Target, an RsbU-like phosphoserine phosphatase from Humibacillus xanthopallidus (possibly a single domain): MSAADEAASRAAFTQDHLTTLLRFIPRRDEAARAAAYDLGRRAFGGGISLIEVCRTHGDAVLELMRESPEAEQLDVASAGADLLLDLVAAYDMTHPGPDAVTPSP

Starting nanobody, numbered sequentially along the chain: QVQLVESGGGLVQPGGSLRLSCAASRSIANFYEVGWYRQAPGKERESVASHYFRLATDYADSVKGRFTISRDNAKNTVYLQMNSLKPEDTAVYYCTTQPRITEPLSWGQGTQVTVSS

Here is the predicted structure of the unmutated complex.
Amino acid sequence: MSAADEAASRAAFTQDHLTTLLRFIPRRDEAARAAAYDLGRRAFGGGISLIEVCRTHGDAVLELMRESPEAEQLDVASAGADLLLDLVAAYDMTHPGPDAVTPSP
Amino acid sequence: QVQLVESGGGLVQPGGSLRLSCAASRSIANFYEVGWYRQAPGKERESVASHYFRLATDYADSVKGRFTISRDNAKNTVYLQMNSLKPEDTAVYYCTTQPRITEPLSWGQGTQVTVSS
Repeated sequence: MSAADEAASRAAFTQDHLTTLLRFIPRRDEAARAAAYDLGRRAFGGGISLIEVCRTHGDAVLELMRESPEAEQLDVASAGADLLLDLVAAYDMTHPGPDAVTPSP
Repeated sequence: QVQLVESGGGLVQPGGSLRLSCAASRSIANFYEVGWYRQAPGKERESVASHYFRLATDYADSVKGRFTISRDNAKNTVYLQMNSLKPEDTAVYYCTTQPRITEPLSWGQGTQVTVSS
């Protein structure tokens, strides 16, 4: 895969991430949580690192906060925090934690 | 409260184009979202296009590359340019707005688009 193809793929993910956040922030329901999980699943399955996903998410939340009235900024931040958990949940599916290794007695 | 009035619907041949307009009763410049939904006979309403501040525009996969949402803030008007129309685009099209994230969507009355030979 060329560097140009990887850059285009990451730009598409960044755009999908922003539109997912924007569509579901006002609702924060089961559909929003499923969309965030699916976005994370696609990102991690496509080789985007956890750090990069979290950075993209933080940037998206900050971008929305800058456009939002001051009175709504806490609501935006709260919704972003809630969706982040669902977004990164797919990471656990592909990168099991250290608890998956049972130590010998 | 905002009132939304759609216009520009009608009967068009497959492959044709239409431009829908939506006049808003007040300024939409700082609205969180302006958009379009559609409802085909026997189906649920679905989002077609959404424009979020100056941040993003999103389209249903079925219309990407064919439909373009735009707006003219000086005229308080939202547009949907529909090109390469197909029979499956036949639906009532609704203009929608959401002024703030804490408010529900406002809906227009709808305009019929029929794509048929």

The site was mostly helical. Target L18, L22, I25, P26, L64 and V76 offered nonpolar surface, alongside basic R23 and R27 and acidic E63, E67, E72 and D75. All structures and binding outcomes here were computed, with no measurements behind them.

## Variant 1

Y52F+Q98R was classified as affinity-enhancing in the prediction and became the best design so far. Binder F52 lay against target L22 and R23 as the tyrosine had, and binder R98, like the glutamine, rested on target P26. Unchanged partners left the gain unexplained.

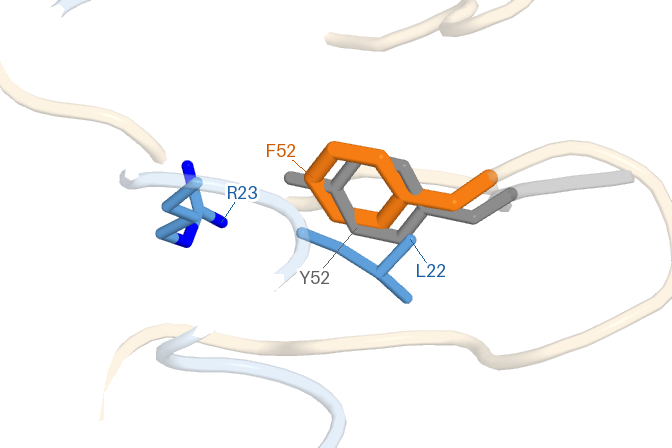
Y52F beside target L22 and R23, with the old side chain gray, the new one orange and target residues blue. Throughout, dashed lines are the polar contacts of just the one model drawn; the text follows the consensus of the predictions, so the two can differ.

## Variant 2

The predicted consequence of A56K+R100S was roughly preserved binding, and the pair was not kept. Binder K56 extended alanine's contact with target L18 to Q15 and T19, hydrogen bonding to the latter. In CDR3, S100 traded packing against target E72 for a hydrogen bond.

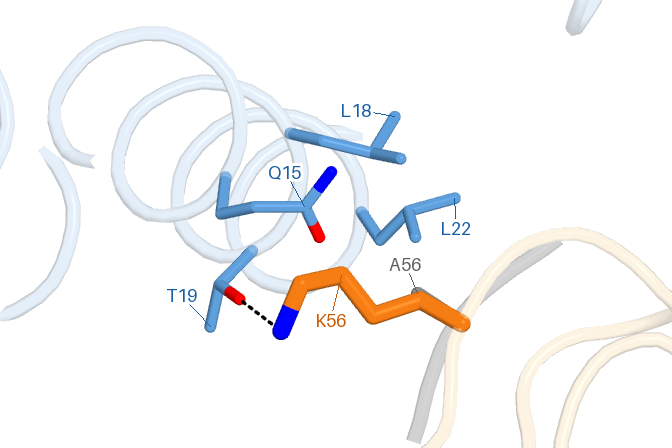
A56K with target Q15, L18, T19 and L22.

## Variant 3

With S50I+R98P, modelled affinity fell sharply. Binder S50 had hydrogen bonded to target R23, and R98 had touched target P26; the variant had no reliable pose. Isoleucine lacks a hydroxyl and proline could have distorted CDR3, so either might have been responsible.

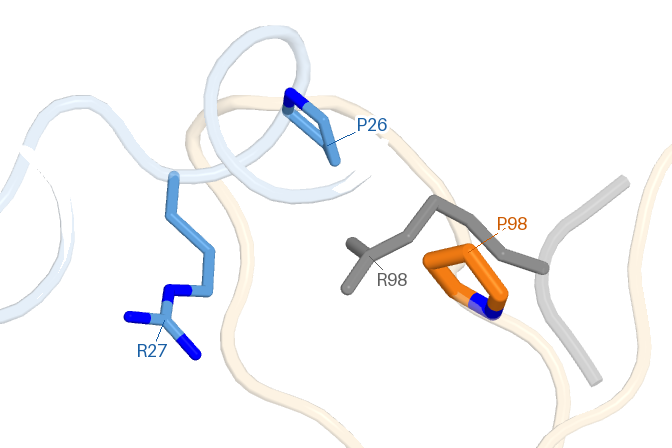
R98P near target P26 and R27, with the variant overlaid on the earlier pose.

## Variant 4

Predicted affinity following R100H turned out about unchanged, so arginine stayed. Histidine retained the packing against target E72 and added a hydrogen bond, suggesting that another polar side chain could serve here.

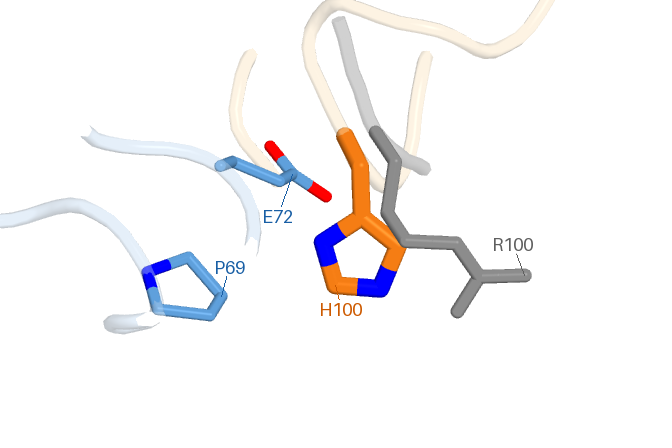
R100H with target P69 and E72.

## Variant 5

Carrying L55N, the binder was predicted to attach more firmly, and this became the best design so far. The CDR2 leucine had touched target L22, E63, L64 and E67, whereas asparagine made no lasting contact. Instead, binder F53 moved off target E67 and onto L22, binder R54 took over target L18 from A56, and binder S50 hydrogen bonded to target R27. The benefit probably came from letting the neighbours settle differently.

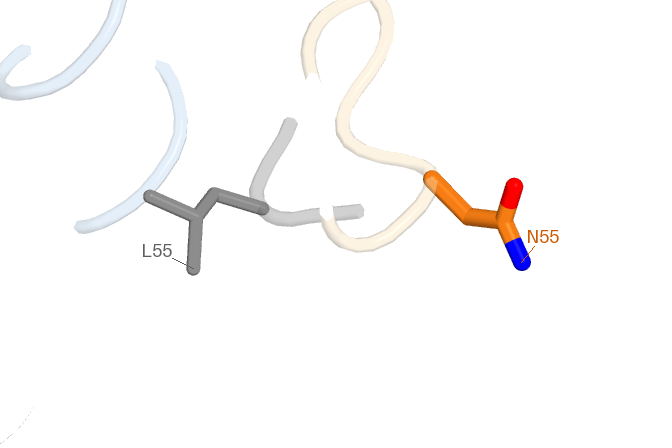
L55N, with the old binder overlaid on the new pose and no target residue near enough to draw.

## Variant 6

R54G+R100T was classed as affinity-reducing in the model. Glycine gave up binder R54's packing on target L18 and its salt bridge to E67. Binder T100 sat against target E72, which the arginine had only grazed. The stripped CDR2 contacts were the likelier cause, though neither replacement was tried alone.

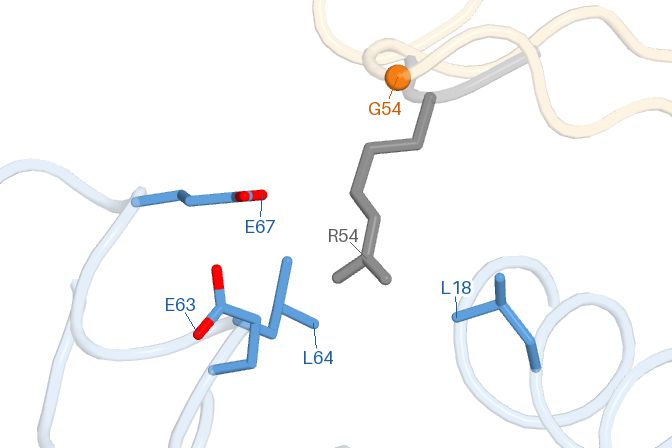
R54G with target L18, E63, L64 and E67.

## Variant 7

The computed consequence of Y32F+D58L was weakened binding. In CDR1, F32 still covered target L22 and P26 but lost tyrosine's hydrogen bond to the L22 backbone. Binder L58 touched target T19 and R23 without aspartate's salt bridge to R23. Nonpolar contact apparently did not make up for the lost polar bonds.

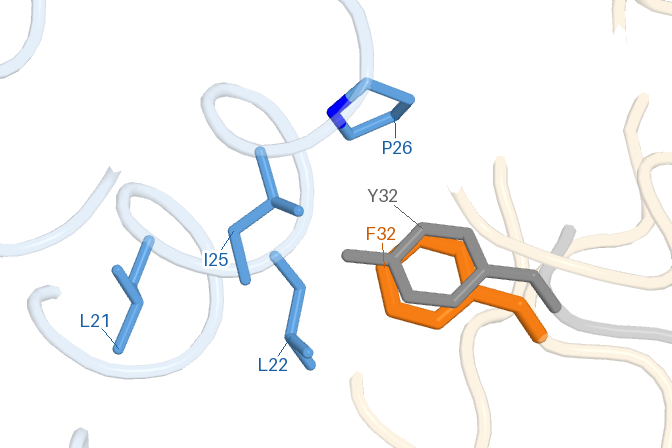
Y32F with target L21, L22, I25 and P26.

## Variant 8

With F52D+F53N, predicted affinity dropped steeply, and no trustworthy pose emerged. Both CDR2 rings had lain on target L22, with F52 also against R23 and F53 against L64. Small polar side chains were presumably poor cover for those leucines.

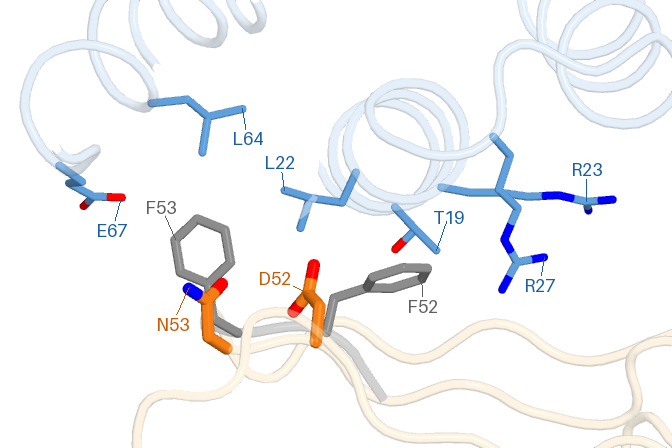
F52D+F53N overlaid on the earlier pose, with target T19, L22, R23, R27, L64 and E67.

## Variant 9

Modelled affinity following S50Q+F53L turned out higher, making this the best design so far. Binder Q50 hydrogen bonded to target R23, where serine had bonded to R27. Binder L53 only brushed target L22 and lost the ring's contact with L64. Elsewhere, framework Y37 picked up target R27, and binder R100 formed a salt bridge with target E72. These polar links may have outweighed the reduced packing.

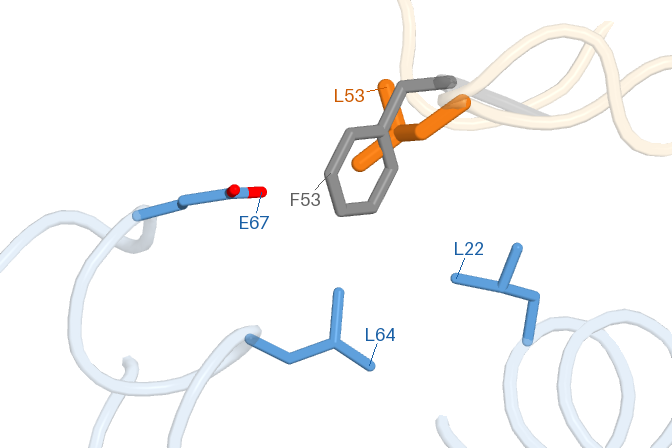
F53L with target L22, L64 and E67.

## Variant 10

Carrying I101K, the binder was expected to attach far less firmly. The CDR3 isoleucine had packed against target I25 and E72. Lysine touched I25 and V76, hydrogen bonded to S68 and formed a salt bridge with E72, while binder Q50 lost target R23. Placing a charge beside nonpolar surface probably cost more than the new bonds returned.

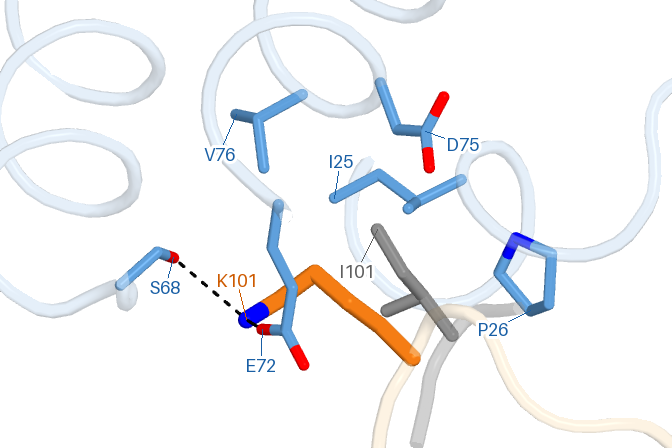
I101K with target I25, P26, S68, E72, D75 and V76.

## Variant 11

F52L+R100W was classified as strongly affinity-reducing in the prediction. Binder L52 kept target L22 but lost the ring's contact with R23, and binder Q50 also let go of R23. Binder W100 spread onto target S68 and P69, with a hydrogen bond to E72 replacing the salt bridge. The looser hold on either charged residue could have contributed.

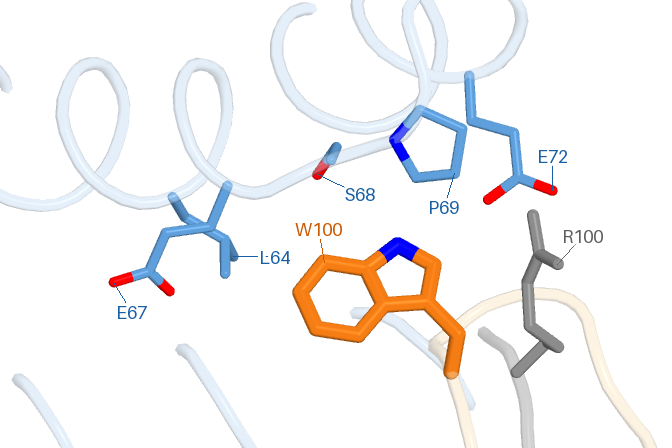
R100W with target L64, E67, S68, P69 and E72.

## Variant 12

The predicted consequence of A56Q+R100H was weaker binding. Binder Q56 packed against target L18 and L22 and hydrogen bonded to T19, all of which alanine had scarcely reached. Binder H100 merely touched target E72. Unlike in variant 4, histidine here displaced a salt bridge, which may explain the decline, though Q56 could have shared in it.

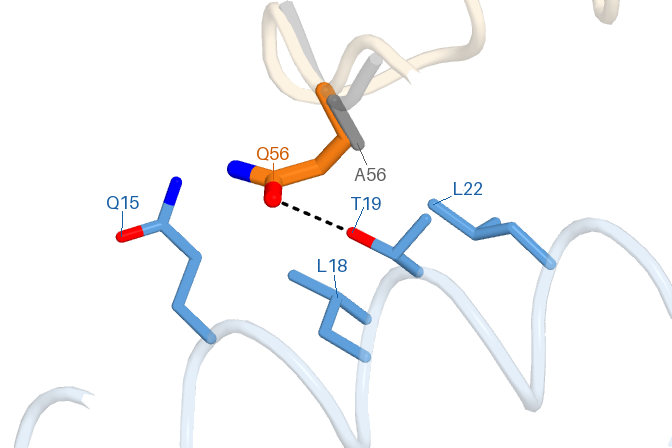
A56Q with target Q15, L18, T19 and L22.

## Variant 13

With E33D+F52Q, computed affinity fell a long way, and the binder could not be placed with confidence. Binder E33 had formed a salt bridge with target R27, which the shorter aspartate might not reach. Glutamine also removed the ring that had covered target L22 and R23.

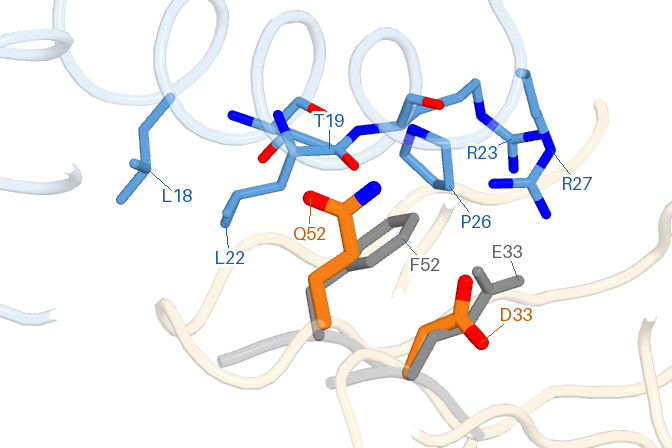
E33D+F52Q overlaid on the earlier pose, with target L18, T19, L22, R23, P26 and R27.

## Variant 14

Predicted affinity following Y32K+I101E turned out much lower, with no dependable pose. Binder Y32 had rested on target L22 and P26, and I101 on target I25 and E72. Both replacements brought charge to a largely nonpolar patch, and the glutamate may also have been repelled by E72.

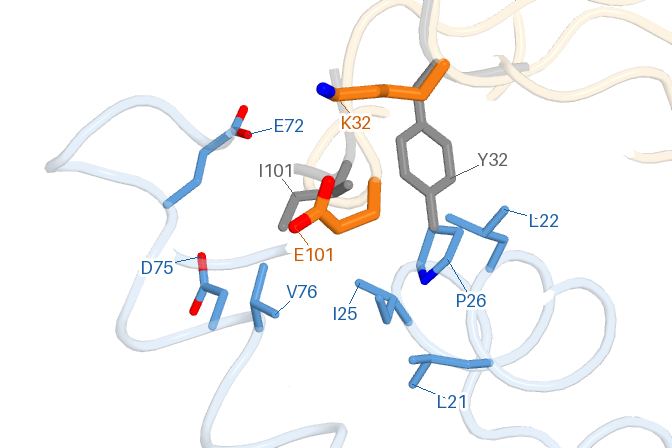
Y32K+I101E overlaid on the earlier pose, with target L21, L22, I25, P26, E72, D75 and V76.

## Variant 15

Carrying R54K+I101V, the binder was predicted to attach about as firmly, and the pair was not adopted. Binder K54 preserved arginine's salt bridges to target E63 and E67 and its packing on L18 and L64. Binder V101 kept target I25 and E72 and added P26. Conserved chemistry seemed sufficient at both positions.

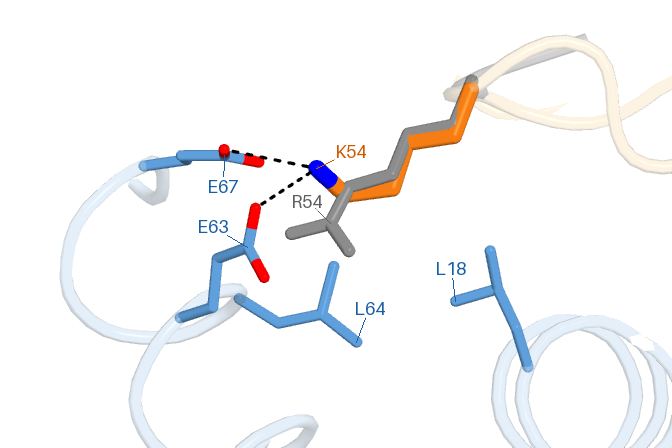
R54K with target L18, E63, L64 and E67.

## Variant 16

R54S+T102V was classed as strongly affinity-reducing in the model and gave no credible pose. Serine had neither the charge nor the length of binder R54, which had paired with target E63 and E67. Binder T102 had only skimmed target D75, making position 54 the likelier cause.

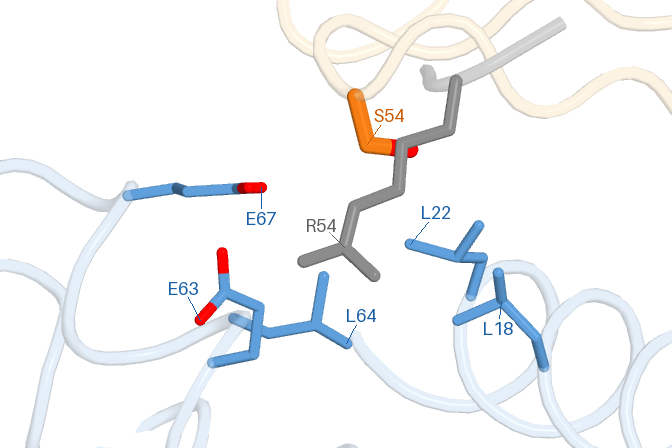
R54S overlaid on the earlier pose, with target L18, L22, E63, L64 and E67.

## Variant 17

The modelled consequence of Q50S+R98Q, which restored two starting residues, was weakened binding. Binder S50 lost glutamine's hydrogen bond to target R23. Binder Q98 stayed on target P26 and hydrogen bonded to R27, where arginine had placed like charges close together. Since that looked favorable, the loss at position 50 was the more plausible explanation.

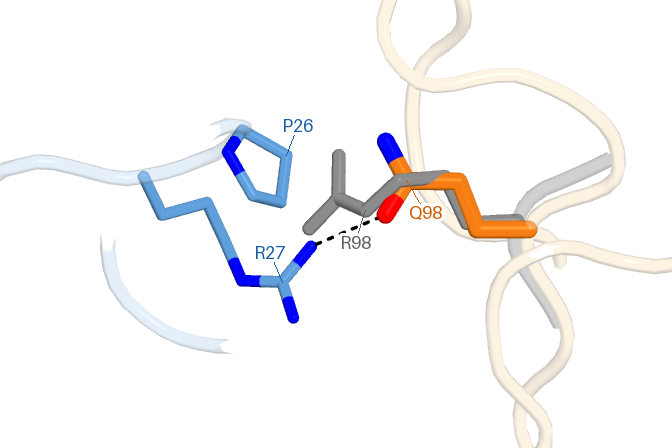
R98Q with target P26 and R27.

## Final design and target preferences

The best design overall was variant 9, carrying S50Q+Y52F+F53L+L55N+Q98R. It had a confidently modelled interface and was predicted to bind far better than the start.

Final sequence: QVQLVESGGGLVQPGGSLRLSCAASRSIANFYEVGWYRQAPGKERESVAQHFLRNATDYADSVKGRFTISRDNAKNTVYLQMNSLKPEDTAVYYCTTRPRITEPLSWGQGTQVTVSS

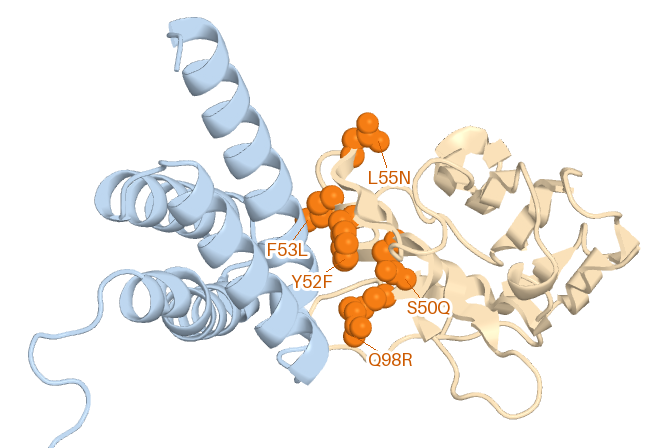
The final complex, with the target pale blue, the binder pale orange and side chains that differ from the start as orange spheres.

The predictions favored nonpolar cover for target L22, I25 and P26: tyrosine at binder 32, whose hydroxyl could also reach the backbone, phenylalanine at 52, and isoleucine or valine at 101. Around that patch they favored complementary polar groups, with binder E33 and Y37 facing target R27, and Q50 and D58 facing R23. A long basic side chain at binder 54 suited target E63 and E67, and arginine at 100 suited E72, although it was replaceable in an earlier design.

Asparagine was preferred to leucine at binder 55, while larger side chains at 56 brought no evident benefit. The changes to avoid, judging mostly from paired replacements, were a charge at 101, loss of the ring at 52, a small uncharged residue at 54, and removal of the polar bonds at 32 and 58.